Engineer: A phenylalanine on a short helix offers its ring to the binder at this site. The target is a DUF4406 domain-containing protein, and the binder is a nanobody, numbered sequentially rather than by an antibody scheme.

Target: MDIKKIYISGKITGLPVREAIAKFRSAAEKIRRFGFEPVSPFDNGLPLEADWAEHIGKDISLLLRCDAIYLLDDYEKSEGARIELCIALHRRMPVFMNVRPKLGFFSVQTFEDYDKEKV

Starting nanobody: DVQLVESGGGLVQPGGSLRLSCAYSGSLNSYFLLDWYRQAPGKERELVAGIYRIGGSTADSTNYADSVKGRFTISRDSAKNTVYLQMNSLKPEDTAVYYCNAERISASGDKNYWGQGTQVTVSS

Predicted starting complex, target first:
Amino acid sequence: MDIKKIYISGKITGLPVREAIAKFRSAAEKIRRFGFEPVSPFDNGLPLEADWAEHIGKDISLLLRCDAIYLLDDYEKSEGARIELCIALHRRMPVFMNVRPKLGFFSVQTFEDYDKEKV
Amino acid sequence: DVQLVESGGGLVQPGGSLRLSCAYSGSLNSYFLLDWYRQAPGKERELVAGIYRIGGSTADSTNYADSVKGRFTISRDSAKNTVYLQMNSLKPEDTAVYYCNAERISASGDKNYWGQGTQVTVSS
Repeated sequence: MDIKKIYISGKITGLPVREAIAKFRSAAEKIRRFGFEPVSPFDNGLPLEADWAEHIGKDISLLLRCDAIYLLDDYEKSEGARIELCIALHRRMPVFMNVRPKLGFFSVQTFEDYDKEKV
Repeated sequence: DVQLVESGGGLVQPGGSLRLSCAYSGSLNSYFLLDWYRQAPGKERELVAGIYRIGGSTADSTNYADSVKGRFTISRDSAKNTVYLQMNSLKPEDTAVYYCNAERISASGDKNYWGQGTQVTVSS
């Protein structure tokens, strides 16, 4: 299994826009530091007038072209992120997070742990 | 790429009103922020107001600098590719060059597009 592209999933709507930008940019920087290509819903290219259904549909298309999903800490507060996680789990895609959750109903990795196991 | 042209500046008395327009060209996607900034002589350029729509929201979101809240209103007419800044109850301290800005948000970095600016002078 060769991981190259990682989709970033987390809350966007309902946040101050500059807060949302900062967390996705920080995630993208971390993904790049570990040698992967980040894929962000901010780059979905949809026109300004696109509705939520168009956004989630396009974002699912982006996710399905990735090798793994990176979950931001606030994913549970986002309907879009929960849908994306559901799809990723059905597709058996690796799930990354910054920190492993205390209680887990699905397998989660950190980039640090993945990097150690590659050798 | 995006081009921005401001208009509507001028000389106005204290307590008066002006409406600035920013016509933009090119294709904007869902993750452009459209902002008004201003710069008074000898001061740094500062954010005045912003307007954006993200993630398929049904309405535009707006934000304002504290110094203009309740007096200025930012709005957008997508059919005309134009952002407006309605400025009411103008004060001498609102005197500045006003700039329109479009910021493209990307996982790989930001890109900013600026207009040339329009002068607003509030004076007796």

Analyst: All structures and binding outcomes here are computed, not measured. That ring, target Phe42, meets binder Tyr31 in CDR1 and Ile105 in CDR3. Acidic binder residues pair with target Arg18 and Arg25.

Engineer: What is the expected binding outcome of S108P in CDR3?

Analyst: Probably diminished binding. Serine and proline both only graze target Arg32, and binder Glu103 gains a salt bridge to target Arg25, so contacts don't explain the loss. Proline may constrain the loop unfavorably.

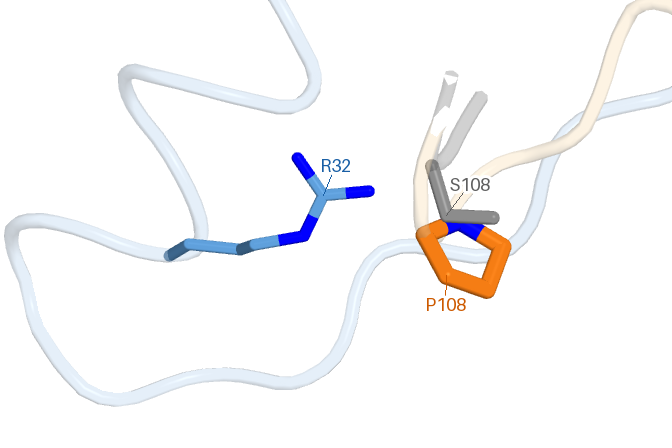
S108P beside target Arg32, with the old side chain gray, the new one orange and the target blue. Here and below, any dashes link polar atoms that lie close in one sampled model; the text counts only contacts that most of the models share.

Engineer: Would you expect Y31V in CDR1 with S106Q in CDR3 to loosen the binder's hold?

Analyst: Yes, it is predicted to loosen. Tyr31 rests against target Phe42 and His55, and Ser106 hydrogen-bonds to target Asp43. The candidate has no reliable modelled placement, and neither replacement can be blamed alone.

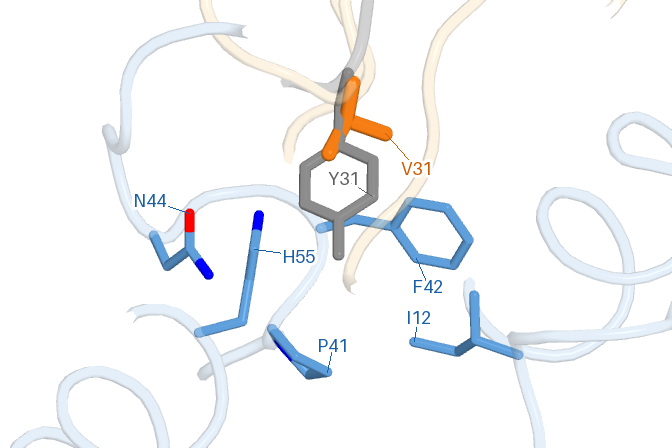
Y31V with target Ile12, Pro41, Phe42, Asn44 and His55.

Engineer: Tighter or looser binding after G56N in CDR2?

Analyst: Looser, by prediction. The glycine backbone hydrogen-bonds to target His55. Asparagine may be too large here, though its position is uncertain.

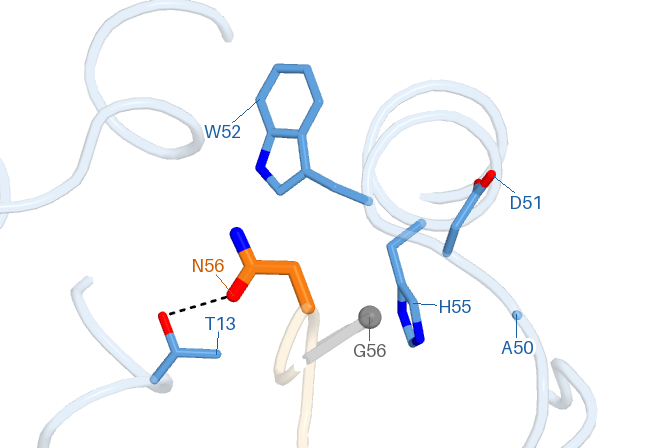
G56N with target Asp51, Trp52 and His55.

Engineer: Does S57T, next door, make the binder stickier?

Analyst: No, about equally sticky in the model. Either side chain merely brushes target Thr13, so the added methyl seems to have little to grip. The starting design remains the current lead.

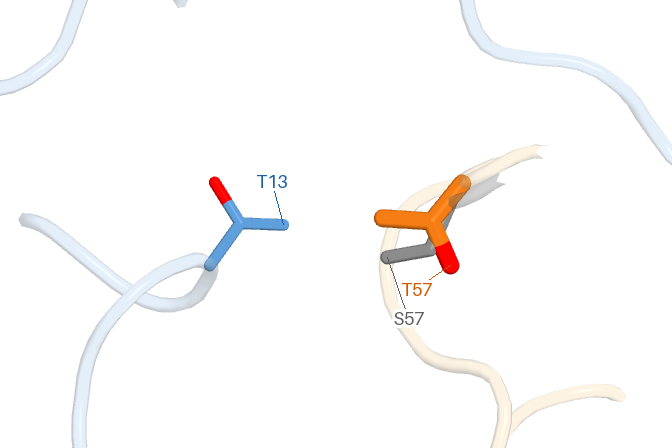
S57T beside target Thr13.

Engineer: What is the expected outcome of A107Y in CDR3?

Analyst: Probably diminished binding. Alanine's backbone hydrogen-bonds to target Arg32 and Asp43. No dependable arrangement emerges with tyrosine, perhaps because such a close approach leaves no room for a ring.

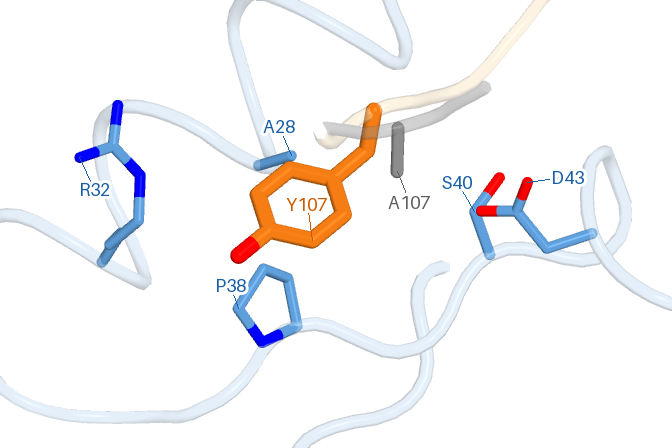
A107Y with target Arg32, Pro38 and Asp43.

Engineer: Would you expect G56T to loosen the hold?

Analyst: Yes, the computed hold loosens. The complex is too uncertain to show whether the backbone bond to target His55 survives. Like asparagine, branched threonine may ask too much space of this part of CDR2.

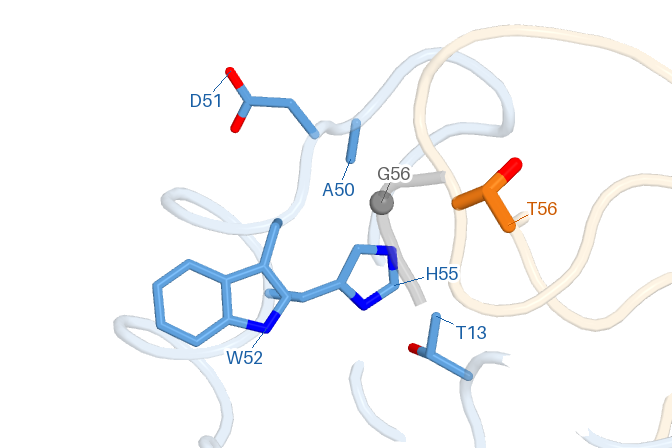
G56T with target Asp51, Trp52 and His55.

Engineer: Tighter or looser after N29W and Y31K together in CDR1?

Analyst: Far looser, the prediction says. Asn29 lies against target Gly45, and Tyr31 against target Phe42 and His55. Adding bulk while trading a ring for a charge could spoil that fit, but the candidate has no trustworthy structure and the effects can't be separated.

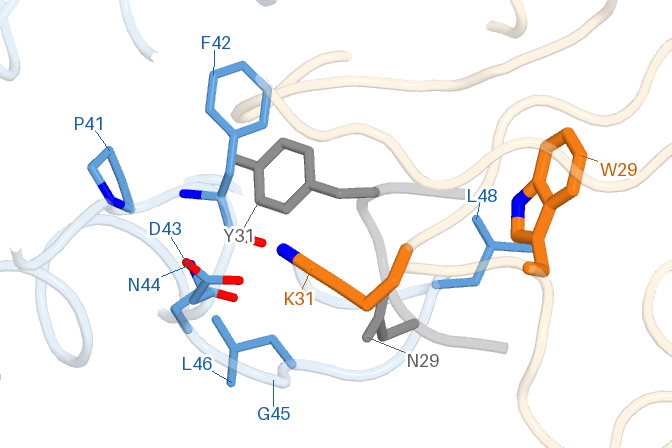
Y31K and N29W laid onto the earlier design's pose, with target Phe42, Gly45 and Leu46.

Engineer: Does A107S make the binder stickier?

Analyst: Yes, it is predicted to be stickier. Serine keeps the backbone bonds to target Arg32 and Asp43, adds hydrogen bonds to target Asp43 and the Pro38 backbone, and nestles against target Pro38 and Val39. Binder Ser106 gives up its bond to Asp43, while binder Leu33 reaches target Ile21. A small hydroxyl apparently suits this polar spot where a ring does not. This candidate becomes the current lead.

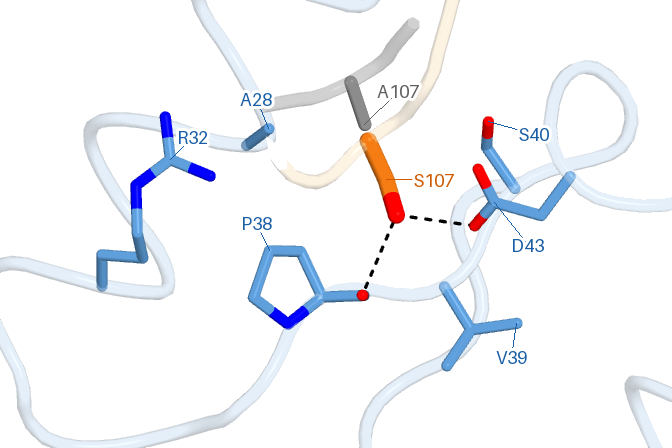
A107S with target Arg32, Pro38, Val39 and Asp43.

Engineer: What is the expected outcome of I54Q in CDR2 with S107Y?

Analyst: Probably greatly diminished binding. Ile54 covers hydrophobic target Ile12 and Val17, which polar glutamine may suit poorly, and tyrosine removes the serine that bonds to target Pro38 and Asp43. The new contacts are unresolved. Tyrosine at 107 already fares badly alone, but glutamine's share is unknown.

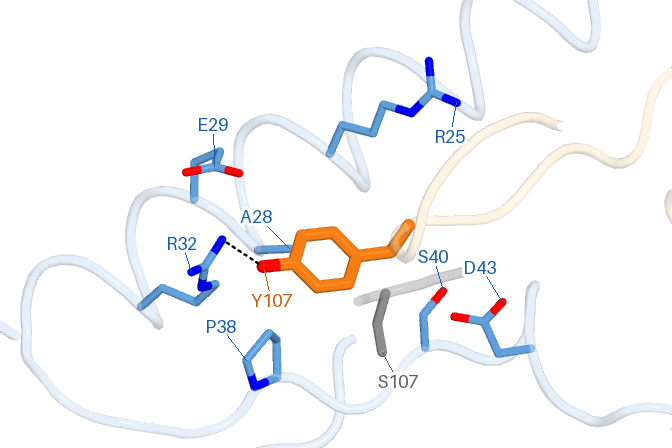
S107Y with target Arg32, Pro38 and Asp43.

Engineer: Would you expect Y31F to loosen the hold?

Analyst: Yes, the modelled hold loosens. Phenylalanine keeps tyrosine's contacts with target Pro41, Phe42 and His55 and adds Asn44. The missing hydroxyl seems to matter, though the contacts don't show why.

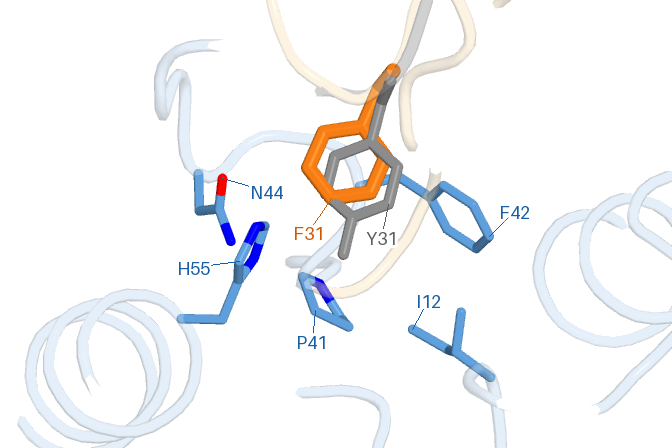
Y31F with target Pro41, Phe42, Asn44 and His55.

Engineer: Tighter or looser after S30H in CDR1?

Analyst: Looser, as computed. Both residues bond backbone to backbone with target Leu46. Serine also hydrogen-bonds to target His55 and the Leu46 and Pro47 backbones, whereas histidine leans on target Leu48 and His55. Binder framework Arg76 loses touch with Leu48, suggesting that the larger ring intrudes.

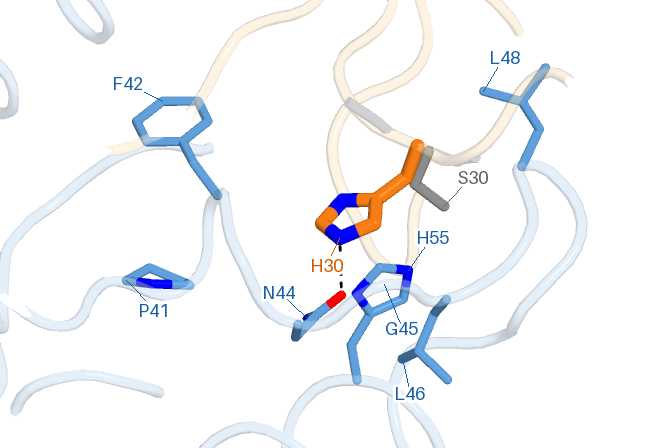
S30H with target Leu46, Leu48 and His55.

Engineer: Does L33G in CDR1 make the binder stickier?

Analyst: No, it is expected to be less sticky. Leucine touches target Val17 and Ile21, while glycine makes no lasting contact. The binder shifts: its Ser30 trades bonds to target Leu46 and Pro47 for Asn44 and Gly45, and its Tyr31 leaves target His55. Leucine's hydrophobic bulk probably helps seat the loop.

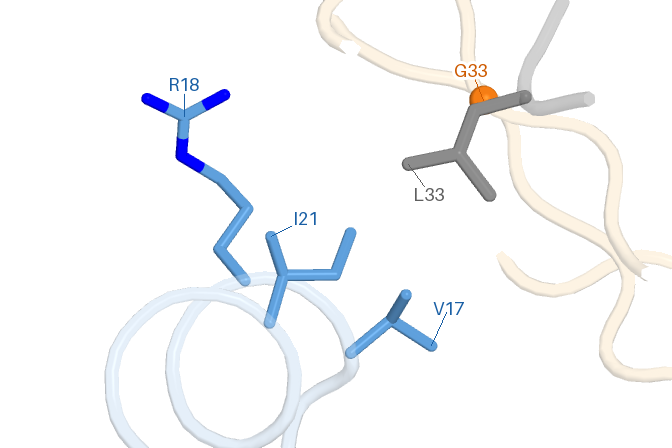
L33G with target Val17, Arg18 and Ile21.

Engineer: What is the expected outcome of Y52M in CDR2?

Analyst: Probably improved binding. Tyrosine meets target Val17, and methionine spans both Val17 and Ile21, perhaps because a flexible nonpolar chain follows that helix better. Binder Leu47 now touches target Arg18 and binder Asn63 hydrogen-bonds to it, although binder Glu103 loses its salt bridge there and binder Leu33 leaves Val17. The current lead now carries A107S and Y52M.

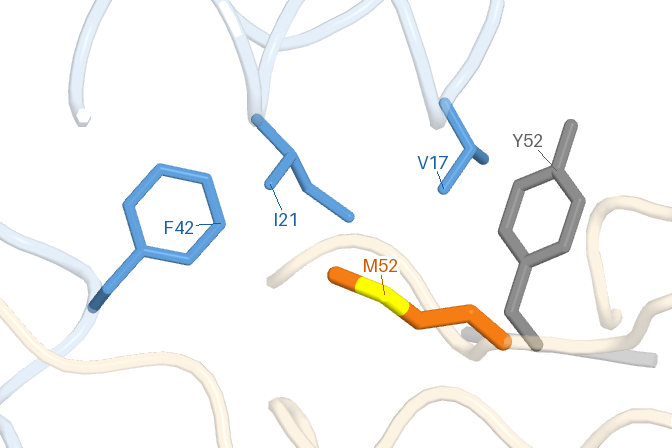
Y52M with target Val17, Ile21 and Phe42.

Engineer: Would you expect S30G with G56A to loosen the hold?

Analyst: No, it is predicted to tighten. Gly30 keeps the backbone bond to target Leu46 but loses serine's bond to target Pro47. Ala56 settles against target Asp51 and Trp52, and binder Gly55 takes over the backbone bond to target His55. Binder Asn29 moves from target Gly45 to Pro47, binder Leu33 reaches target Arg18, and binder Tyr31 leaves target Pro41 and His55. A methyl may fit at 56 where asparagine and threonine do not, but neither replacement can be credited alone. Both join the current lead.

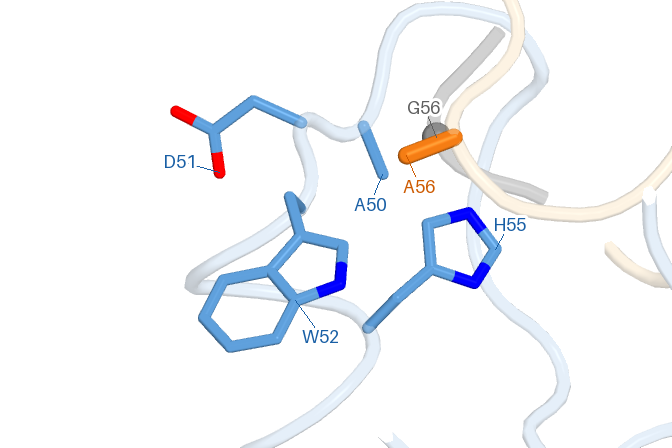
G56A with target Ala50, Asp51, Trp52 and His55.

Engineer: Tighter or looser after Y31F on this background?

Analyst: Looser, by prediction. Tyrosine touches target Phe42, and phenylalanine adds target His55. The extra contact doesn't explain the result, which again points to the hydroxyl.

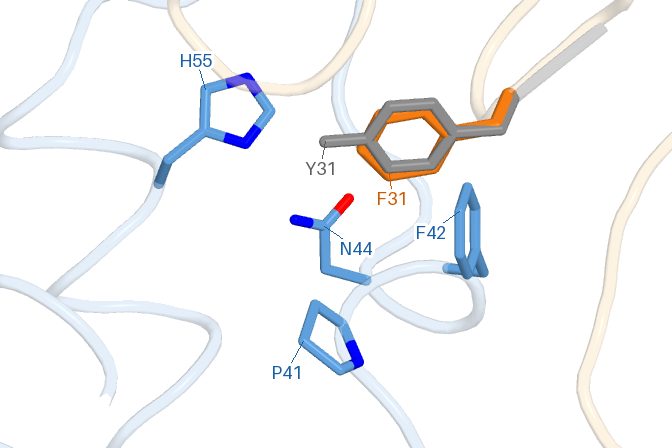
Y31F with target Pro41, Phe42, Asn44 and His55.

Engineer: Which design is best overall?

Analyst: The one carrying S30G, Y52M, G56A and A107S. It is predicted to bind far better than the start, with a confidently modelled interface.

Its sequence: DVQLVESGGGLVQPGGSLRLSCAYSGSLNGYFLLDWYRQAPGKERELVAGIMRIGASTADSTNYADSVKGRFTISRDSAKNTVYLQMNSLKPEDTAVYYCNAERISSSGDKNYWGQGTQVTVSS

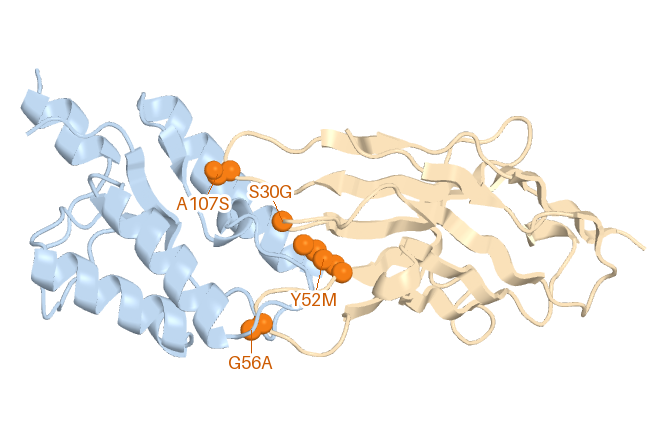
The whole final complex, target pale blue and binder pale orange, with side chains that differ from the start as orange spheres.

Engineer: What does this target want from a binder?

Analyst: The predictions favor nonpolar side chains around target Val17 and Ile21: methionine at binder position 52, with leucine retained at 33. They favor tyrosine at 31 against target Phe42, and a small hydrogen-bonding serine at 107 beside target Pro38 and Asp43. Where backbones approach closely, they favor small residues, with Gly30 and Ala56 supported only as a pair.

The modelled interface also rests on binder Ile54 against target Ile12, binder Ile105 against target Phe42, and salt bridges from binder Asp35 to target Arg18 and from binder Glu103 and Asp110 to target Arg25, though no candidate isolates these.

The predictions disfavor tyrosine at 107, histidine at 30, asparagine or threonine at 56, proline at 108, and removing either the Leu33 side chain or the Tyr31 hydroxyl.